# An antibody on the KH-like domain of Der

The binder covers a mixed surface on the KH-like domain of the GTPase Der from *Stenotrophomonas maltophilia*: a polar helix, strands bearing basic and aromatic side chains, and neighbouring loops.

Target sequence: KTFTTSEVNKALEVAYETNPPPTIRGHVSKLRYVHPAGANPPTFIVHGTRLKELQESYKRYLENFFRKRFKLIGTPVSFIFREGT

Starting antibody Fv: VH: QVQLVQSGAEVKKPGASVKVSCKASGYTKGSYEIHWVRQAPGQGLEWMGYIDMIDDDIKYAQNFQDRVTMTRDTSISTAYMELSRLRSDDTAVYYCARSRSRGSYGGFAYWGQGTTVTVSS VL: DIVMSQSPSSLSASVGDRVTITCKSSQSLSDSEMDMSFLAWYQQKPGKSPKLLIYWASKLQSGVPDRFSGSGSGTDFTLTISSLQPEDFATYYCQQDFEGITFGQGTKLEIK

Folding the sequences together gives this model.
């Protein structure tokens, strides 16, 4: 299955609005945008700031949210986090 | 529903400073940026910078970097923009604005009503 | 900085006309792997705040009539009003938020 950048950004938007990343040491991770980057496994690249501080539990939240949203239950998905300036 | 309400009109002399406030209400869960955009009479829109309402993330447009200070008071969900050393060409309507979503870029869906600042001798 | 150039600067049109306004950026508003551009369109009436019409180049903002549409990619973008209504006479701005934030200079749409 292939994904458009628009639909994955909509999914990220909904995931973030439902459960935004927690504050870590007085700072908040920002998930700016996302795009698809591969299909085997389905891979999503998230761009933003302060992404090294994201807790593993939040990364699993995003994985589960996307798995449910895109009907990939039982399929491993991969997220790659890239920091911008 | 998100709403941005700004402080009232100001009349200033050249060399003075002005501080405009922008109070956000409606939805405050998580981090968001308040952007400042100004519009001189009969002119287009000019971005001035942003401040994050929770984080220490502030960015100023290059043209304003030496004269603008953006601050916030998180207890009352209010952002402030202060412009110093005012000149007559700083006469403009100053807007605060917020993106349509906290979690992605996608334009400014929420705008304050604007604050008219008049700089005259 | 990414420069945004709109054309025309102004135009006159009649109710019912199809109107197009173009916006050109000095560099691409997306990464090469994306099928989406970080381009927004706004409507502004005298004395009022801008109103978001279109985001991500082609997505209609909630509450905006579907006679408004956006298209384009890369550096070339178009706002179209399919059948002009009396309330559509306003100034229109494009805006990029891919790298920093810049606005086009505006297009004034007047009644003929």
């Amino acid at each position: 299955k292939t994904f458009t950048t628009s639909e994955v950004n909509k999914a990220l938007e909904v995931a973030y609005e439902t459960n935004p990343p927690p504050t870590i040491r007085g700072h908040v991770s920002k998930l700016r945008y996302v795009h698809p980057a591969g299909a085997n496994p389905p891979t999503f690249i998230v761009h933003g700031t302060r992404l090294k501080e994201l807790q593993e539990s939040y990364k699993r939240y995003l994985e589960n949210f996307f798995r449910k949203r895109f009907k990939l239950i039982g399929t491993p998905v991969s997220f790659i986090f890239r920091e911008g300036t | 529903q998100v709403q941005l309400v700004q402080s009232g009109a100001e009349v200033k002399k050249p060399g003075a400073s002005v501080k405009v406030s922008c109070k956000a209400s409606g939805y405050t869960k998580g981090s968001y940026e308040i952007h400042w955009v100004r519009q001189a009479p009969g002119q287009g829109l000019e971005w001035m910078g942003y401040i994050d309402m929770i984080d220490d993330d502030i960015k100023y447009a290059q043209n304003f970097q030496d004269r603008v200070t953006m601050t916030r008071d998180t207890s009352i969900s209010t952002a402030y923009m202060e412009l110093s050393r005012l000149r007559s060409d700083d006469t403009a309507v100053y807007y605060c604005a917020r993106s349509r979503s906290r979690g992605s870029y996608g334009g400014f869906a929420y705008w304050g009503q604007g604050t008219t600042v008049t700089v005259s001798s | 900085d990414i420069v945004m150039s709109q054309s025309p600067s102004s135009l006159s049109a009649s109710v019912g006309d199809r109107v197009t306004i173009t916006c050109k950026s000095s560099q691409s508003l997306s990464d090469s792997e994306m099928d989406m551009s970080f381009l927004a369109w706004y409507q502004q009436k005298p004395g009022k705040s801008p109103k978001l019409l279109i985001y991500w180049a082609s997505k209609l903002q909630s509450g905006v009539p579907d006679r408004f549409s956006g298209s384009g990619s890369g550096t070339d973008f178009t706002l179209t009003i399919s059948s002009l209504q009396p309330e559509d006479f306003a100034t229109y701005y494009c805006q990029q938020d891919f790298e920093g934030i810049t606005f086009g200079q505006g297009t004034k749409l007047e009644i003929k």

All structures and outcomes here are computed predictions, untested by experiment. Numbering is sequential along each chain; binder residues are marked heavy or light, and unmarked residues belong to the target. Each candidate is made from the template, the best design so far, which changes only when a candidate beats it.

## The light chain at the helix

Is light Asp35 to Thr expected to increase affinity?

Prediction: No, a decrease is expected. Aspartate hydrogen-bonds to the backbone and side chain of target Thr5, whereas threonine only grazes it.

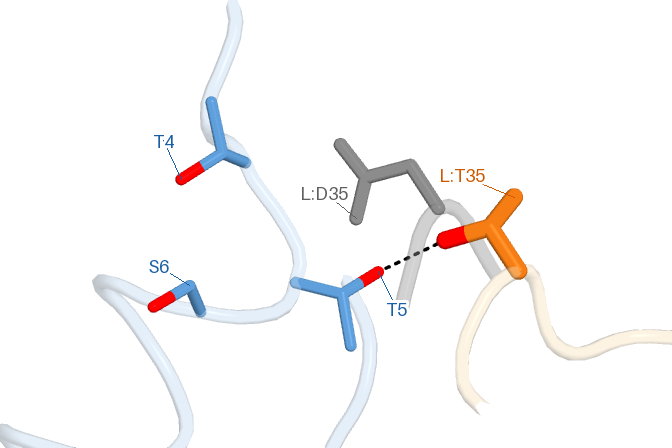
Light Asp35 to Thr beside Thr4, Thr5 and Ser6, with the old side chain gray, the new orange and target residues blue. Each close-up shows one of several predicted models, with close polar atoms joined by dashes; the text counts only contacts that most of the models share.

Would light Asp35 to Pro be preferred over the template?

Prediction: No, the template binds far better. The candidate has no reliable placement. Proline cannot reproduce the hydrogen bonds to Thr5 and may also distort the loop.

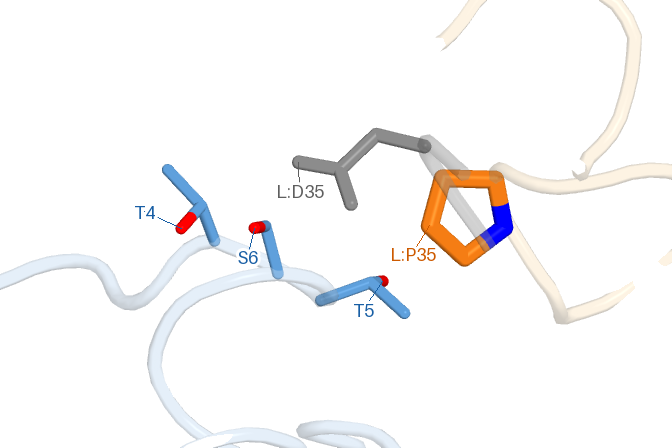
Light Asp35 to Pro beside target Thr4, Thr5 and Ser6.

## Across the helix and strands

Does heavy Arg100 to Tyr, with light Glu33 to Asn, improve recognition?

Prediction: No, recognition worsens. Arginine forms a salt bridge with Glu13, despite sitting near positive Lys10, while the light-chain glutamate skims His35. The new geometry is uncertain, but losing that bridge is a plausible cost.

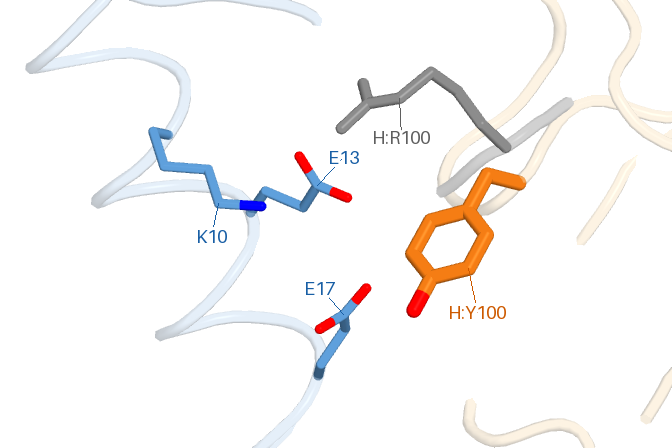
Heavy Arg100 to Tyr near target Lys10, Glu13 and Glu17.

Are heavy Tyr105 to Gln and light Met36 to Asn expected to raise affinity?

Prediction: No change is expected. Glutamine trades packing against Arg32 for a backbone-to-backbone hydrogen bond with it, and asparagine keeps methionine's contact with Thr5 but loses Ser6. Gains and losses may cancel.

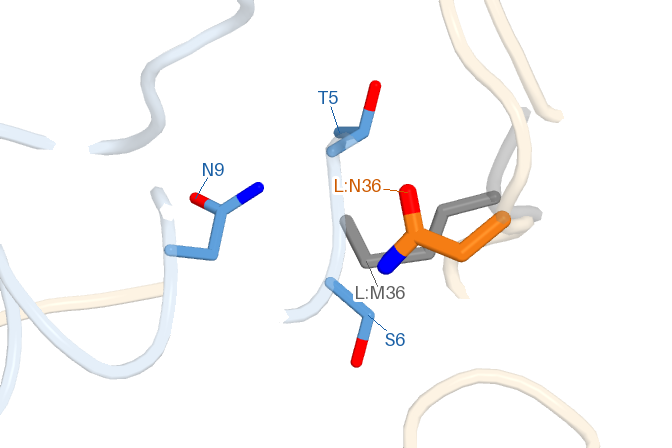
Light Met36 to Asn near target Thr5, Ser6 and Asn9.

Would heavy Gly30 to Val plus heavy Glu33 to Asp be preferred?

Prediction: No, neither design binds better. Valine adds packing against Glu17, but the shorter aspartate pairs only with Lys30, where glutamate also reaches Arg32.

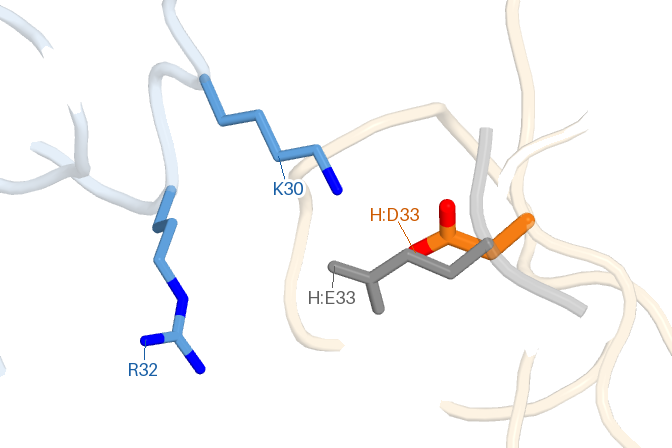
Heavy Glu33 to Asp facing target Lys30 and Arg32.

Do heavy Tyr50 to Trp and light Phe38 to Tyr improve recognition?

Prediction: No, it worsens greatly. In the template, heavy Tyr50 brushes Lys30 and Arg32, and light Phe38 rests against Tyr33. Added bulk may fit poorly, though no dependable structure shows this.

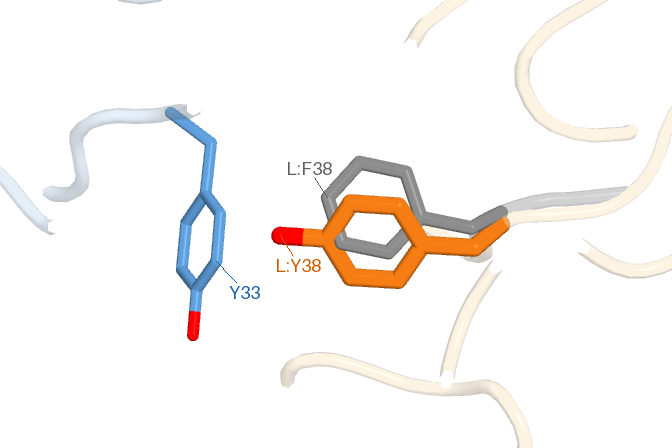
Light Phe38 to Tyr by target Tyr33, with the candidate laid onto the template's pose.

Should we expect higher affinity from heavy Asp52 to Trp with heavy Gly103 to Phe?

Prediction: No, a decrease is expected. Tryptophan cannot replace aspartate's salt bridge to Lys30, and phenylalanine may crowd the spot where glycine lies near Leu31 and Arg32. Where either ring settles is unclear.

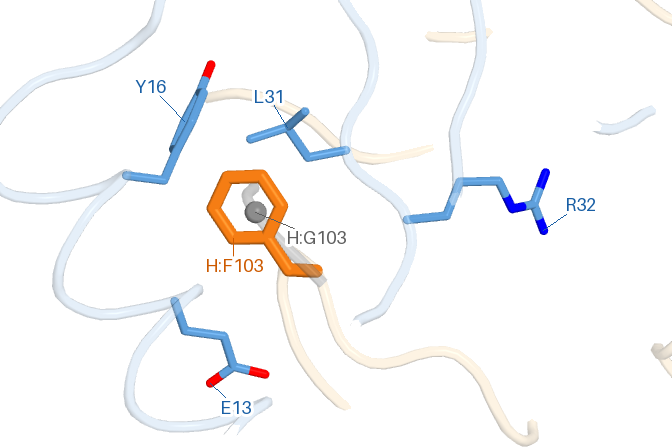
Heavy Gly103 to Phe among target Glu13, Tyr16, Leu31 and Arg32.

Would heavy Ser104 to Trp with light Asp31 to Trp engage the target better?

Prediction: No, the template binds much better. The serine lightly touches Glu13 and Arg32, and the aspartate hydrogen-bonds to Tyr33. With no trustworthy pose, crowding and a lost bond remain inferences.

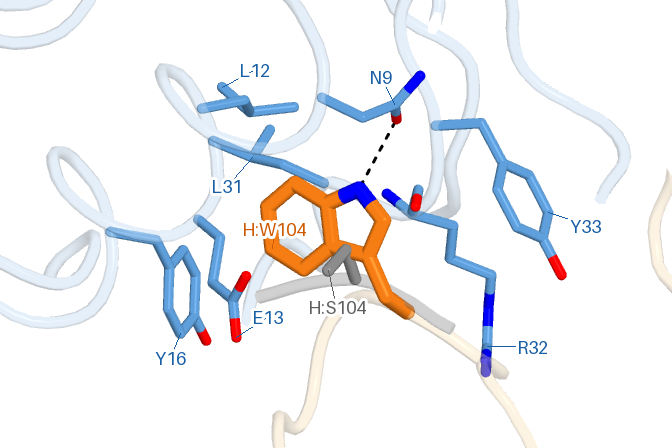
Heavy Ser104 to Trp near target Glu13, Tyr16, Arg32 and Tyr33.

Does heavy Lys29 to Val, with heavy Asp52 to Thr, confer better recognition?

Prediction: No, recognition worsens. The new contacts are unresolved. Since the lysine only grazes Pro20 in this template, losing aspartate's bridge to Lys30 is a reasonable suspect, though the mutations are not separated.

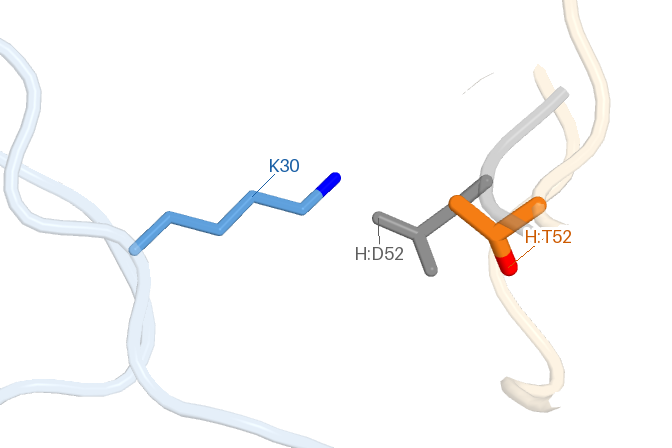
Heavy Asp52 to Thr beside target Lys30.

## Heavy CDR3 between helix and strand

Is heavy Tyr105 to Met expected to increase affinity?

Prediction: Yes, an increase is expected, and this candidate becomes the template. Methionine keeps the packing on Arg32, adds Tyr33 and makes a backbone hydrogen bond with Arg32. Heavy Ser104 also gains a bond to Glu13. Glutamine makes the same backbone bond in its paired candidate without net benefit, so flexible, nonpolar packing may be the difference.

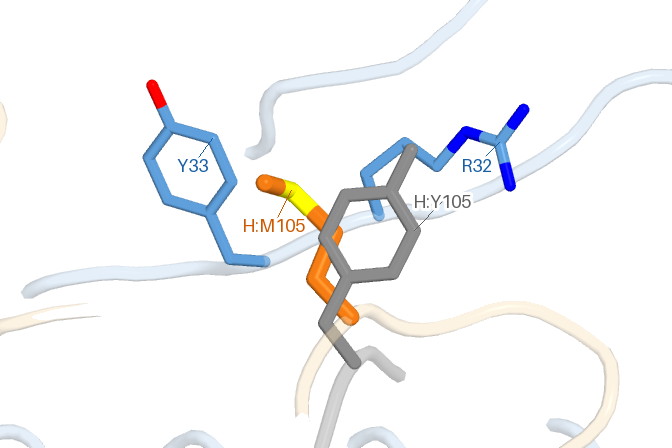
Heavy Tyr105 to Met beside target Arg32 and Tyr33.

Would heavy Arg102 to Asn with heavy Gly103 to Thr be preferred?

Prediction: Yes, it binds better, and both mutations carry forward. Asparagine gives up arginine's salt bridge and other contacts with Glu17 but stays against Tyr16. Threonine packs on that ring too, which glycine scarcely reaches. Covering Tyr16 may matter more than the bridge.

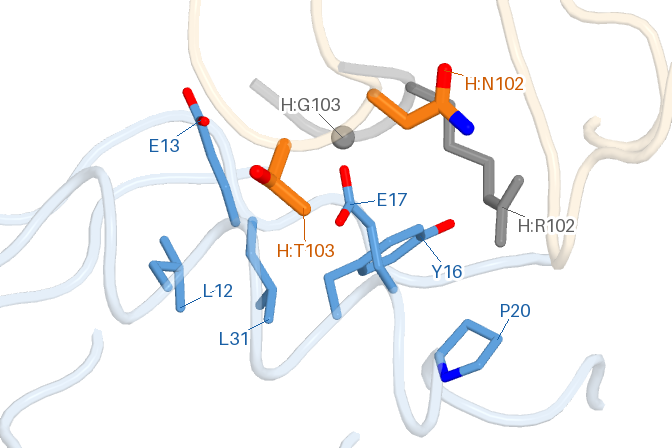
Heavy Arg102 to Asn and heavy Gly103 to Thr near target Tyr16, Glu17 and Leu31.

Do heavy Met105 to Leu and light Phe38 to Ile improve recognition?

Prediction: No, it worsens. Leucine retains methionine's contact with Tyr33 and also meets Arg32, but isoleucine loses phenylalanine's hold on Tyr33. The missing aromatic contact may outweigh gains elsewhere.

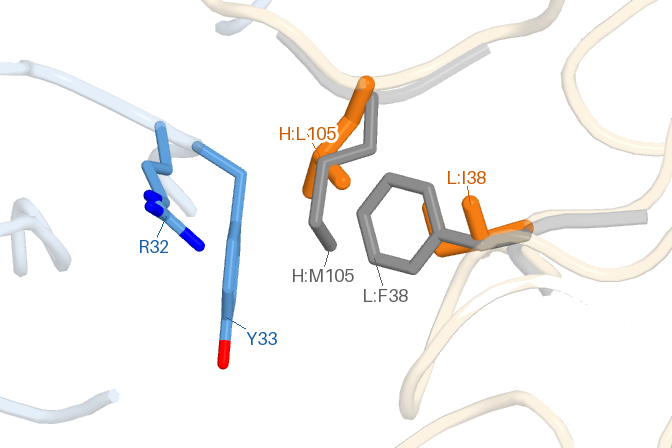
Heavy Met105 to Leu and light Phe38 to Ile by target Arg32 and Tyr33.

## Around the rim and centre

Are heavy Lys29 to Ile and heavy Ser31 to Leu expected to raise affinity?

Prediction: No, a large decrease is expected. In this template lysine hydrogen-bonds to the Thr18 backbone and lies against Pro20; isoleucine makes no lasting contact. Leucine meets Pro20 in place of serine's partner Val28, and heavy Glu33 loses its bridge to Arg32.

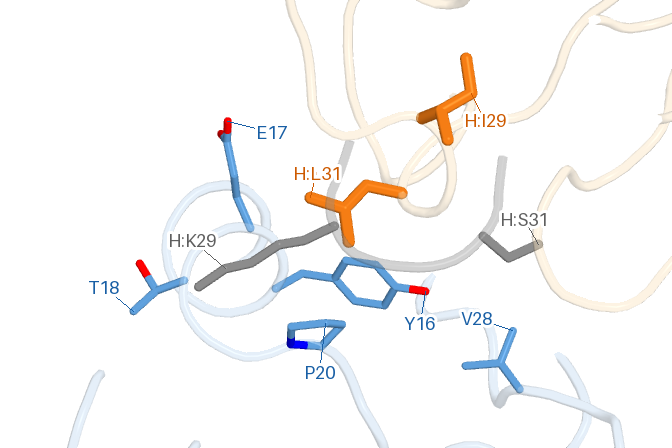
Heavy Lys29 to Ile and heavy Ser31 to Leu near target Thr18, Pro20 and Val28.

Would light Asp35 to Asn be preferred over the template?

Prediction: No, the template binds far better. The hydrogen bond to Thr5 disappears, as does packing elsewhere on Ser6 and Val28. Asparagine has nearly aspartate's shape, so charge probably matters, consistent with the threonine and proline results.

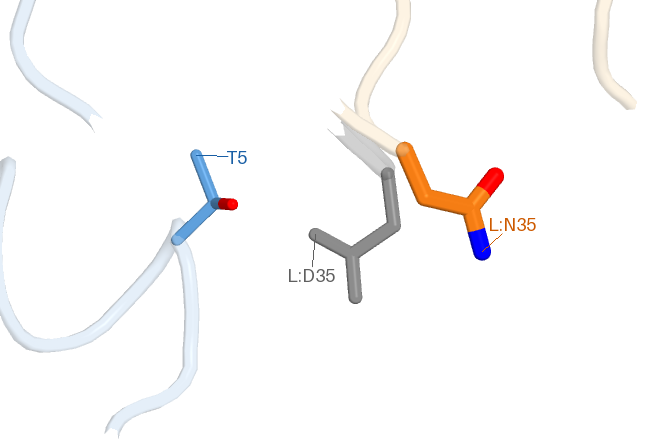
Light Asp35 to Asn beside target Thr5.

Does heavy Asn102 to Gln improve recognition?

Prediction: No, recognition is essentially unaffected. Both amides rest against Tyr16, so the extra length seems tolerated. The template keeps asparagine.

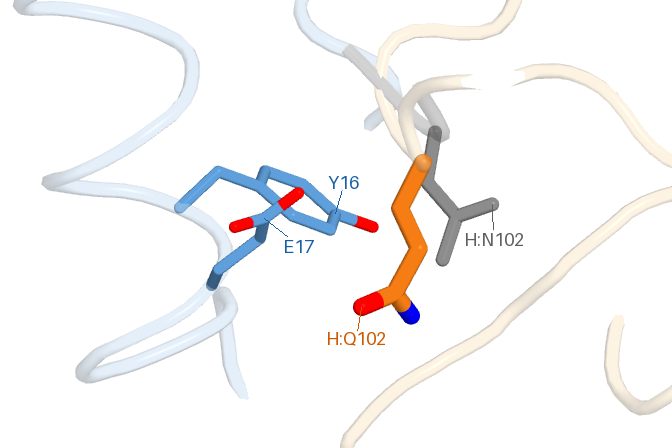
Heavy Asn102 to Gln near target Tyr16 and Glu17.

Is heavy Glu33 to Asp, with light Met34 to Phe, expected to increase affinity?

Prediction: No, a steep drop is expected. Aspartate again misses Arg32, while phenylalanine keeps Tyr33 and His35 but loses methionine's contact with Thr5. Packing elsewhere also thins. The same aspartate appears in an earlier neutral pair, so it cannot simply take the blame.

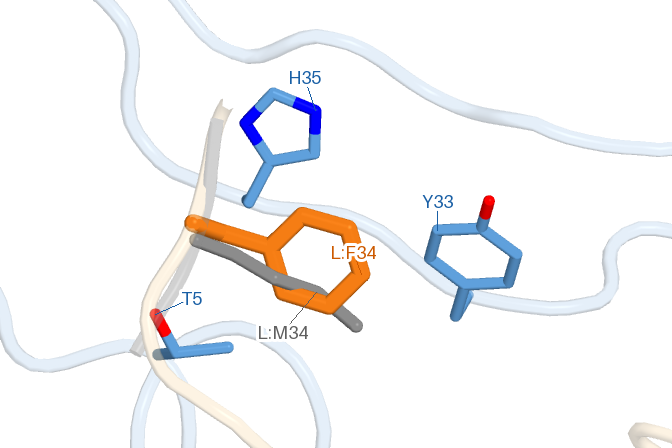
Light Met34 to Phe among target Thr5, Tyr33 and His35.

Would heavy Ser104 to Gly with light Lys59 to Glu be preferred?

Prediction: Yes, it binds better, and both mutations are kept. Where lysine only brushes Ser6, glutamate hydrogen-bonds to it and forms a salt bridge with Lys10. Glycine surrenders serine's bonds to Glu13 and Arg32, but heavy Thr103 gains packing on Glu13 and Leu31 and a backbone bond to Arg32. Charge matching and a resettled loop may both contribute.

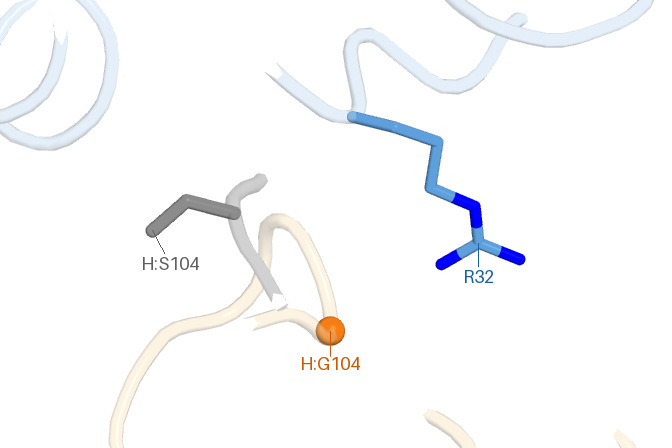
Heavy Ser104 to Gly by target Arg32, with the old binder laid onto the new pose.

## The whole interface

The best design carries heavy Asn102, Thr103, Gly104 and Met105, plus light Glu59. It is predicted to bind far better than the start, with a confidently modelled interface.

Its sequence: VH: QVQLVQSGAEVKKPGASVKVSCKASGYTKGSYEIHWVRQAPGQGLEWMGYIDMIDDDIKYAQNFQDRVTMTRDTSISTAYMELSRLRSDDTAVYYCARSRSNTGMGGFAYWGQGTTVTVSS VL: DIVMSQSPSSLSASVGDRVTITCKSSQSLSDSEMDMSFLAWYQQKPGKSPKLLIYWASELQSGVPDRFSGSGSGTDFTLTISSLQPEDFATYYCQQDFEGITFGQGTKLEIK

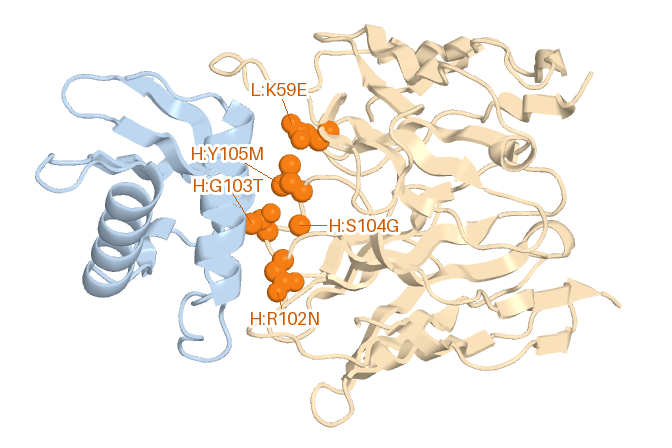
The final complex, target pale blue and binder pale orange, with side chains that differ from the start as orange spheres.

What does this target want? At the centre, the predictions favor modest side chains in heavy CDR3: an amide at 102 and threonine at 103 against Tyr16, glycine at 104, and methionine at 105 against Arg32. Of the retained mutations, only methionine shows its benefit in isolation.

Around that centre, they favor complementary charges: heavy Glu33 for Arg32, heavy Asp52 for Lys30, heavy Arg100 for Glu13 and light Glu59 for Lys10. Light Asp35 at Thr5 is the clearest residue to preserve. Paired mutations also suggest keeping light Phe38 and light Met34 against Tyr33, and heavy Lys29 at Thr18.

The predictions disfavor neutralizing light Asp35 or heavy Asp52, and adding aromatic bulk: every candidate that introduces a new aromatic side chain is predicted to bind worse, although each carries more than one mutation.